Biochemist: The target is a DUF424 family protein from a Candidatus Woesearchaeota archaeon.

Target sequence: MIYVKLHQSEHSEILAVCDEELIGKTFTEEDKEIKVSKEFFQGELLSEEDTIKILKDCTNANIIGKKAINCALDAAIISKENIFSCGGIVHAQYYSLK

Starting minibinder sequence: EKKYNIKNKEDFEKVFKEMVEELKDKSEKGRKLAEAFELAKEVGTQNPKIGYKIMRALYLKVN

In silico complex, binder last:
């Protein structure tokens, strides 16, 4: 299952999407880190199928974890060249500019 | 236009504030992008160099 949380402002929004098992963990590699903070990422638990659907319609997203990244790839909002890794964990950022 | 040398979180935060303020005044797309950056600021500060690269690439596309 995948955590999905919507953050909204006056004119914008962003989805925080991560693999369920990564929530609250910190991964480090040299001087880089990924903190999967509960405040930013711990939203609703969705299936991979439902996660793909919501990602297809999003305008901006931050995505962490192999399952979540595969969902974003299937939703066609990111490409492999947009994927970074840190401490064995993959992540990507999507900004649609719409 | 100018590239910044980002060595640490403090460098990122200075540039972040400047770029966000500039984007908000540029256009509707710039304002939306700036607000999205603000919503996800914590993610950028974790990896300042990667955060800056992404912000700069998107800033150039909006302008």
């Amino acid at each position: 299952m995948i955590y999905v949380k919507l953050h909204q402002s006056e004119h914008s929004e962003i989805l925080a999407v991560c693999d369920e098992e990564l929530i609250g963990k910190t991964f480090t590699e040299e001087d880089k880190e990924i903190k999967v903070s509960k405040e930013f990422f711990q939203g609703e638990l969705l299936s991979e199928e439902d996660t793909i659907k919501i990602l297809k319609d999003c305008t901006n997203a931050n995505i962490i974890g192999k399952k979540a990244i595969n969902c974003a790839l299937d939703a066609a909002i990111i490409s492999k060249e947009n994927i970074f890794s840190c401490g064995g964990i993959v992540h990507a950022q999507y900004y649609s500019l719409k | 236009e100018k590239k910044y040398n980002i060595k640490n979180k403090e460098d990122f935060e200075k540039v972040f504030k400047e770029m966000v303020e500039e984007l908000k005044d540029k256009s509707e797309k710039g304002r939306k992008l700036a607000e999205a950056f603000e919503l996800a600021k914590e993610v950028g500060t974790q990896n300042p160099k990667i955060g800056y690269k992404i912000m700069r690439a998107l800033y150039l596309k909006v302008n």

Structural biologist: However plausible they seem, all the structures and binding effects here are computed, not measured.

Biochemist: What happens with p.Val43Leu + p.Leu58Lys? Binder Val43, in helix 2, rests against target Phe40 and Asn62, and Leu58, in helix 3, against target Tyr95 and Leu97.

Structural biologist: This mutant is predicted to bind far worse than the start, which remains the current lead. No reliable complex emerges. A charge in a hydrophobic contact could be responsible, as could crowding by the larger leucine.

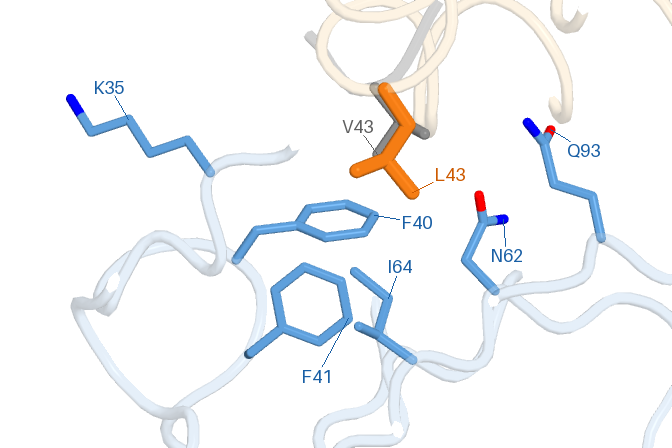
The p.Val43Leu change near target Phe40 and Asn62, with the old side chain gray, the new one orange and target residues blue. In every panel, a dashed line is a polar contact in that particular model; a bond that most other predictions lack is treated as absent in the text.

Biochemist: And p.Gly51Met? That helix 3 glycine has no consistent contact with the target.

Structural biologist: Predicted binding is essentially unchanged, so glycine stays. Methionine only grazes target Gln93 and Tyr95, probably too lightly to matter here.

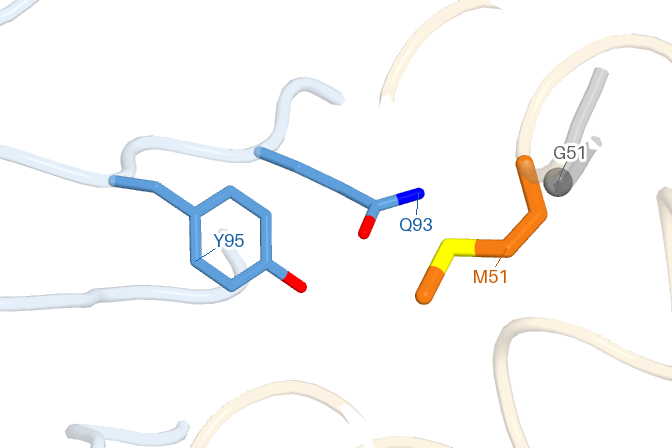
The p.Gly51Met change beside target Gln93 and Tyr95.

Biochemist: Consider p.Lys9Ile + p.Lys32Leu + p.Glu35Tyr + p.Ala36Val. In binder helix 1, Lys9 forms a salt bridge with target Glu33. In helix 2, Lys32 and Glu35 engage the target's Ser9–Ser12 loop, and Ala36 meets target Asn60 and Tyr95.

Structural biologist: It is far inferior by the score, with no dependable pose. Losing polar interactions and crowding the alanine's site are both plausible causes, but they cannot be separated.

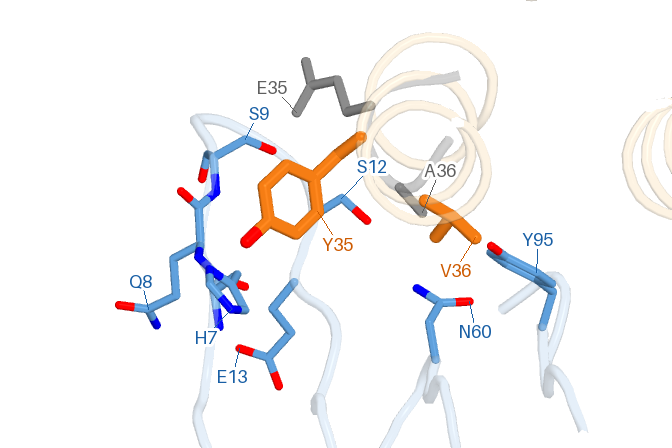
The p.Glu35Tyr + p.Ala36Val changes overlaid on the lead's pose, near target Ser9, Asn60 and Tyr95.

Biochemist: What about p.Leu33Phe + p.Ala40Lys + p.Gln46Ala + p.Ile50Met? Along binder helix 2, Leu33 touches target Tyr95 and Leu97, Ala40 skims target Ile14, Phe40, Asn62 and Tyr95, and Gln46 hydrogen-bonds to target Lys35's backbone. In helix 3, Ile50 meets target Phe84.

Structural biologist: Predicted binding is sharply reduced, and the binder's placement is uncertain. Burying lysine in a partly hydrophobic site may be costly, though any of the four changes could contribute.

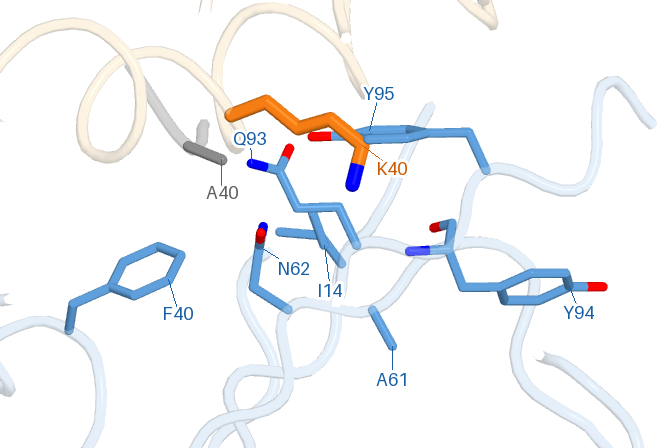
The p.Ala40Lys change overlaid on the lead's pose, among target Ile14, Phe40 and Asn62.

Biochemist: How does p.Glu35Asn + p.Lys61Glu fare? Binder Glu35 hydrogen-bonds to target Ser9, His11 and the loop backbone, while Lys61 in helix 3 leans on target Leu97.

Structural biologist: It is predicted to bind much worse, and yields no trustworthy structure. The shorter, neutral asparagine may miss the loop, but the charge reversal could also matter.

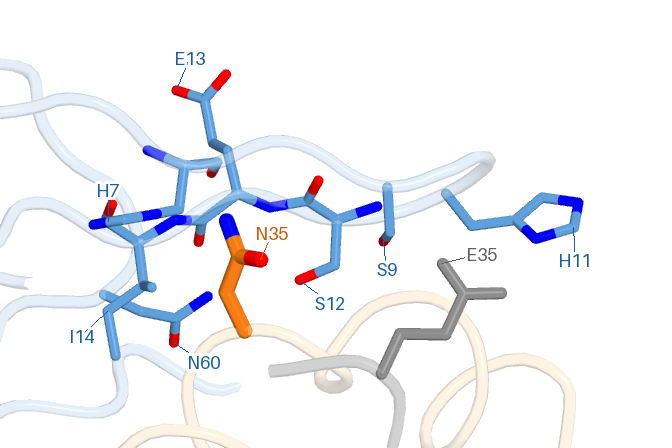
The p.Glu35Asn change overlaid on the lead's pose, beside target Ser9 and His11.

Biochemist: Then p.Glu35Gln + p.Gln46Tyr? That alters the same loop contact and the binder glutamine lying against target Glu33 and Lys35.

Structural biologist: Predicted binding is greatly reduced, again without a clear pose. Glutamine preserves glutamate's length, so the loop may need the charge, unless the bulky tyrosine is to blame.

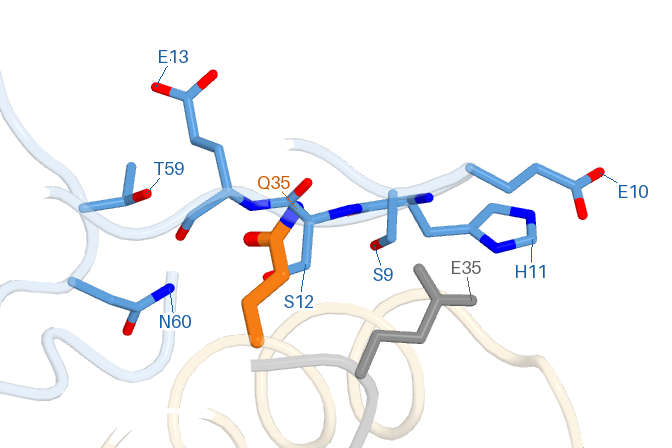
The p.Glu35Gln change overlaid on the lead's pose, near target Ser9, His11 and Ser12.

Biochemist: What does p.Thr45Leu do? This helix 2 threonine makes no lasting target contact.

Structural biologist: The mutant is about level by the score and is not kept. Leucine also stays clear of the target, which probably explains that, despite small contact shifts elsewhere.

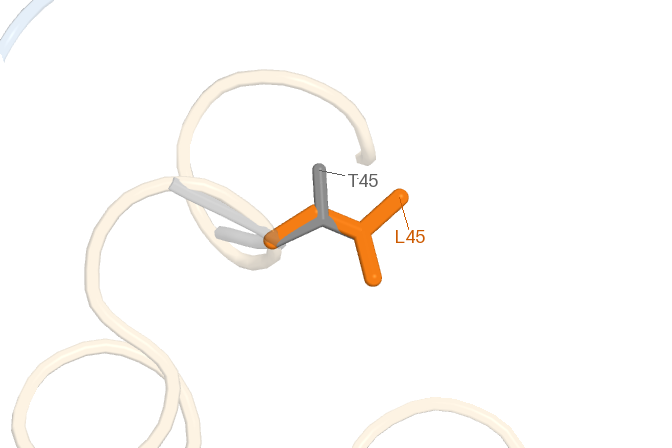
The p.Thr45Leu change, with no target residue close enough to draw.

Biochemist: And p.Ala40Met + p.Gly44Leu? In binder helix 2, Ala40 only just reaches target Ile14, Phe40, Asn62 and Tyr95, and Gly44 has no regular partner.

Structural biologist: Predicted binding is improved, and this becomes the current lead. Methionine nestles against target Ile14, Phe40, Asn62 and Gln93, while leucine brushes target Gln93 and Tyr95. The flexible, nonpolar methionine plausibly fills space that alanine leaves empty, although the gain belongs to the pair.

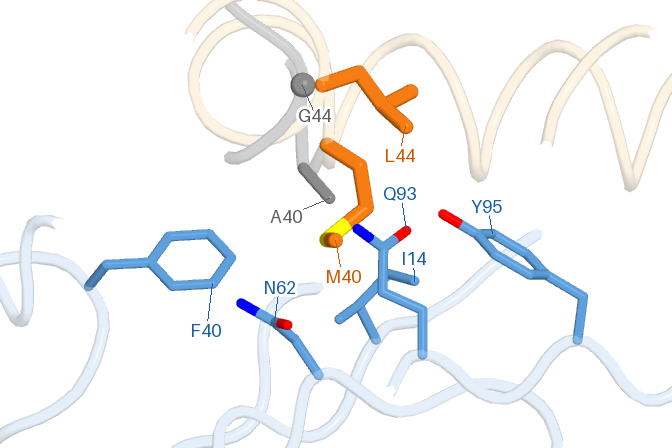
The p.Ala40Met + p.Gly44Leu changes among target Ile14, Phe40, Gln93 and Tyr95.

Biochemist: Take p.Lys29Trp + p.Leu33Phe + p.Leu44Trp + p.Asn47Tyr. The first three old residues lie along the target's Gln93–Leu97 stretch. Asn47, in the loop after binder helix 2, touches target Lys32 and hydrogen-bonds to target Glu33's backbone.

Structural biologist: Against the new lead, it is far inferior by the score. No convincing complex forms, so I can only suspect that four aromatic replacements are too bulky.

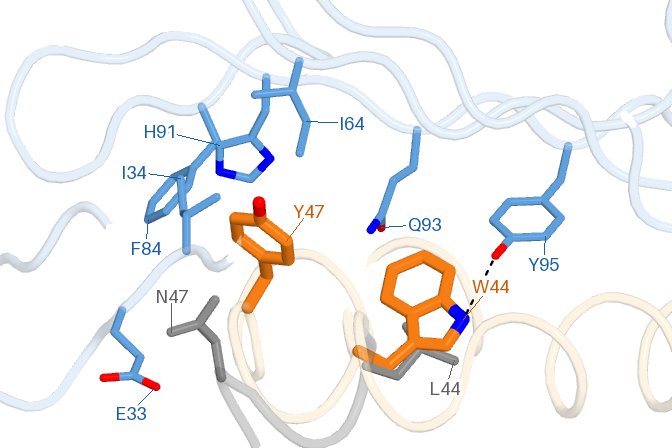
The p.Leu44Trp + p.Asn47Tyr changes near target Glu33, His91 and Gln93.

Biochemist: What of p.Arg31Lys + p.Met40Gln + p.Leu44Tyr + p.Asn47Asp? Binder Arg31 in helix 2 touches target His11, binder Met40 and Leu44 adjoin target Gln93, and binder Asn47 has that backbone bond.

Structural biologist: This one is predicted to bind far worse. Lysine keeps the histidine contact, glutamine hydrogen-bonds to target Asn62, Gln93 and Tyr95, and tyrosine to the latter two. Aspartate loses the backbone bond. The new hydrogen bonds may not repay the cost of stripping water from polar groups.

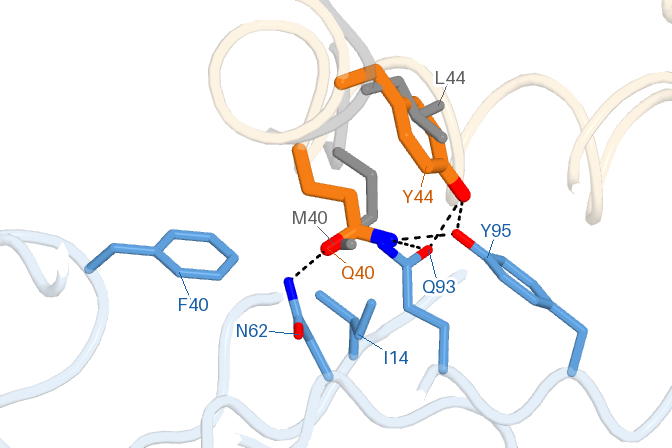
The p.Met40Gln + p.Leu44Tyr changes beside target Asn62, Gln93 and Tyr95.

Biochemist: How about p.Lys29Trp + p.Leu39Ser? In binder helix 2, Lys29 grazes target Leu97, and Leu39 sits against target His7, Gln8, Ser9, Glu13 and Ile14.

Structural biologist: Predicted binding is heavily reduced, leaving no reliable pose. A small, polar serine probably cannot replace leucine's broad packing, though tryptophan may contribute.

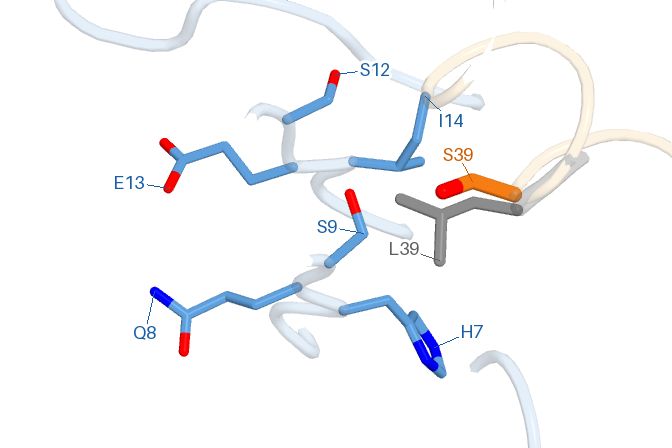
The p.Leu39Ser change overlaid on the lead's pose, near target His7 and Ile14.

Biochemist: And p.Asn47Gln alone, replacing the asparagine that meets target Lys32 and Glu33?

Structural biologist: It is superior by the score and becomes the current lead. Glutamine still touches target Lys32 but now hydrogen-bonds to target His91, presumably thanks to its extra methylene. Binder Gln46 also gains a backbone bond with target Glu33, and binder Ile54 reaches target Phe84.

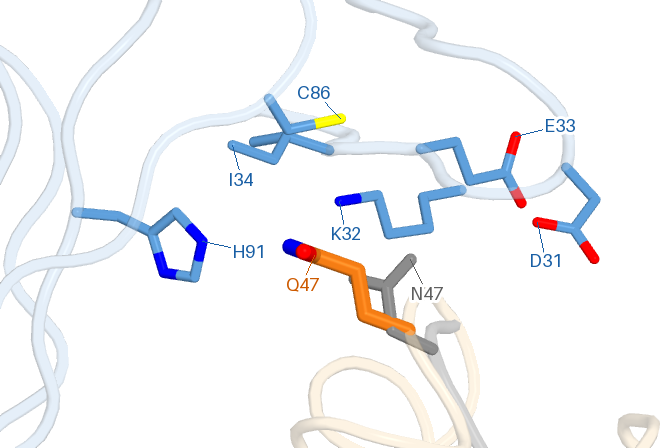
The p.Asn47Gln change near target Lys32, Glu33 and His91.

Biochemist: What comes of p.Glu1Met + p.Ile50Leu + p.Gly51Met + p.Leu60Asn? Of these binder residues, at the N-terminus and in helix 3, only Ile50 has a steady partner, target Phe84.

Structural biologist: The mutant is predicted to bind better, so all four changes enter the current lead. Binder Leu50 keeps the contact with target Phe84, Met51 settles against target Gln93, and the other two remain off the interface. Since p.Gly51Met alone makes little difference in the starting design, either its altered surroundings or the accompanying changes may explain the gain.

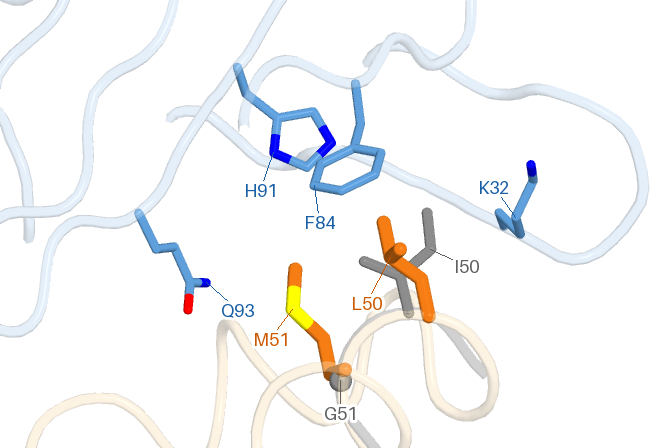
The p.Ile50Leu + p.Gly51Met changes beside target Phe84 and Gln93.

Biochemist: What about p.Ala36Met + p.Lys61Arg? Binder Ala36 lies against target Tyr95, and Lys61 against target Leu97.

Structural biologist: Predicted binding is reduced. Arginine retains lysine's contact and methionine adds target Ile14 and Asn60, but binder Leu33 and Phe37 both lose target Tyr95, and Leu33 also loses target Leu97. Extra bulk may wedge this part of the helix away.

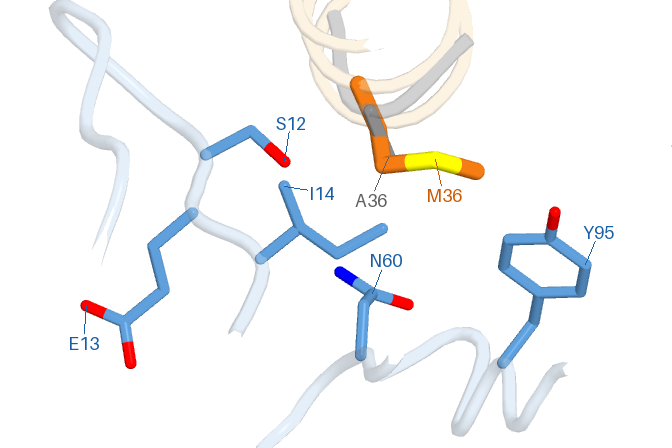
The p.Ala36Met change among target Ile14, Asn60 and Tyr95.

Biochemist: And p.Lys32Leu + p.Glu35Lys? Both old residues hold the target loop around His11, and binder Lys32 also hydrogen-bonds to target Lys98's backbone.

Structural biologist: By the score it is far inferior, with no credible placement. Lysine's side chain cannot accept hydrogen bonds as glutamate's does, a likely problem, although the leucine could hurt too.

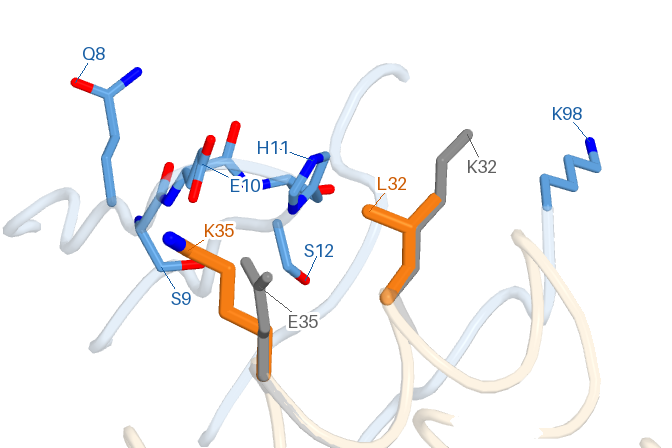
The p.Lys32Leu + p.Glu35Lys changes overlaid on the lead's pose, near target His11 and Lys98.

Biochemist: How does p.Lys32Arg compare, given that lysine's contacts with target His11, Ser12 and Lys98?

Structural biologist: Predicted binding is about unchanged, and the lead keeps lysine. Arginine makes the same contacts, suggesting that either long, positive side chain serves.

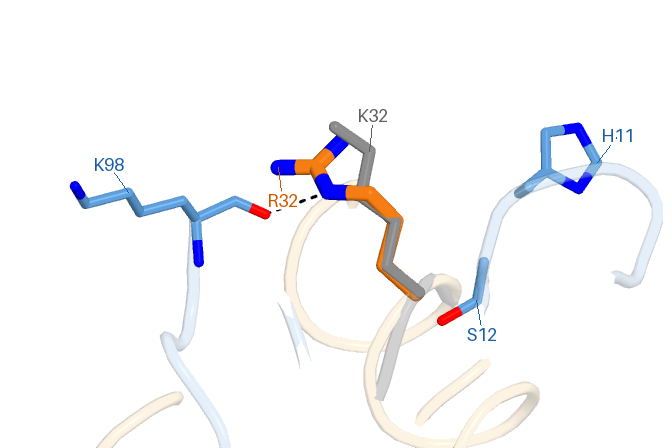
The p.Lys32Arg change beside target His11, Ser12 and Lys98.

Biochemist: Consider p.Met40Asp + p.Gln47Asn. Binder Met40 lies among target Ile14, Phe40, Asn62 and Gln93, while Gln47 bonds to target His91.

Structural biologist: It is predicted to bind worse. Aspartate hydrogen-bonds to target Asn62, Gln93 and Tyr95 but leaves target Phe40, and asparagine loses the histidine bond. Burying a charge may be costly, though undoing p.Asn47Gln could itself explain the decline.

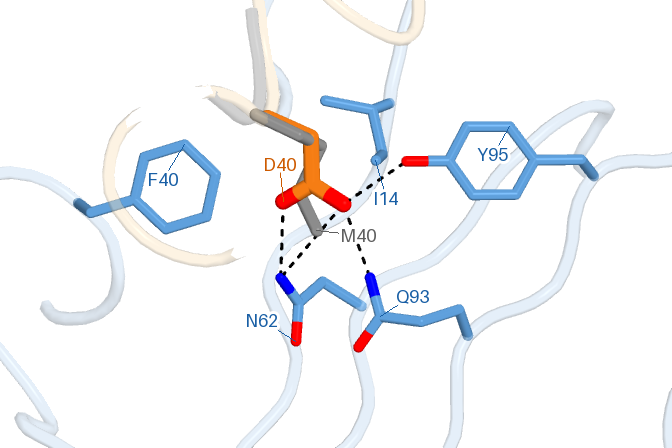
The p.Met40Asp change among target Phe40, Asn62, Gln93 and Tyr95.

Biochemist: What does p.Leu39Tyr do, where leucine covers target His7, Gln8, Ser9, Glu13 and Ile14?

Structural biologist: That mutant is inferior by the score. Tyrosine hydrogen-bonds to target His7 and reaches target Phe40, but gives up target Gln8, Ser9 and Glu13. Binder Lys32 and Met40 also shed contacts, so the ring probably fits less well than leucine.

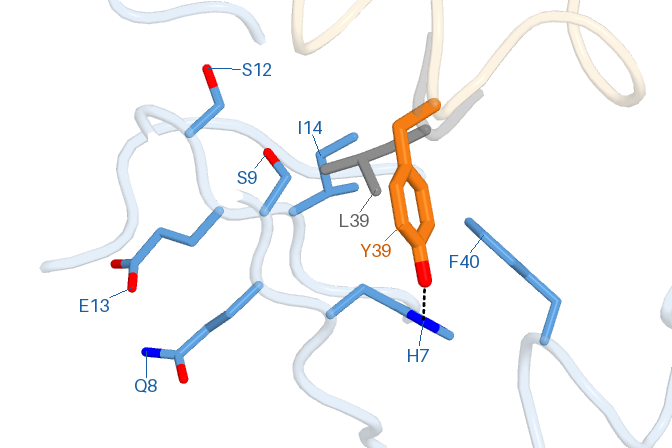
The p.Leu39Tyr change near target His7, Ile14 and Phe40.

Biochemist: Which design is best overall?

Structural biologist: The one carrying p.Glu1Met + p.Ala40Met + p.Gly44Leu + p.Asn47Gln + p.Ile50Leu + p.Gly51Met + p.Leu60Asn. It is predicted to bind far better than the start, with a confidently modelled interface.

Its sequence: MKKYNIKNKEDFEKVFKEMVEELKDKSEKGRKLAEAFELMKEVLTQQPKLMYKIMRALYNKVN

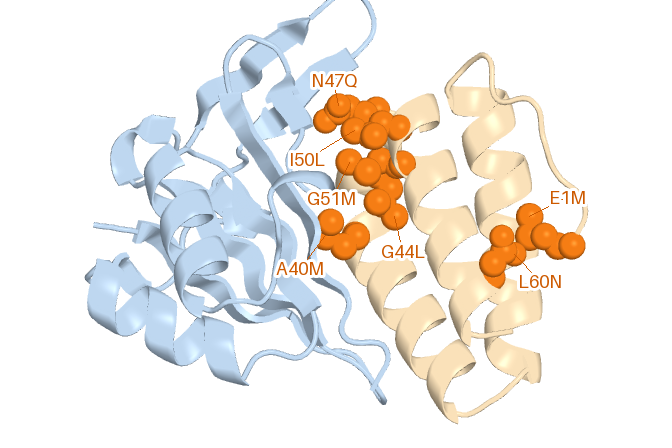
The whole final complex, with the target pale blue, the binder pale orange and side chains that differ from the start as orange spheres.

Biochemist: So what does this target want from a binder?

Structural biologist: The predictions favor a nonpolar center with polar anchors at its edges. On binder helix 2, that means Leu39 and Met40 around target Ile14, Val43 against target Phe40, and a small Ala36 that lets Leu33 and Phe37 reach target Tyr95. On helix 3, binder Leu50 and Ile54 cover target Phe84, Met51 meets target Gln93, and Leu58 covers target Tyr95 and Leu97.

For anchors, they favor binder Glu35 at the target's Ser9–Ser12 loop, lysine or arginine at binder position 32, and glutamines at 46 and 47, reaching the target backbone and His91 respectively. Only the gain from Gln47 is isolated by a single change.

They disfavor tyrosine at binder position 39. Judging from combined changes, they also argue against replacing Glu35, enlarging Ala36, shrinking Leu39, or putting polar or charged side chains at position 40, even ones that add hydrogen bonds.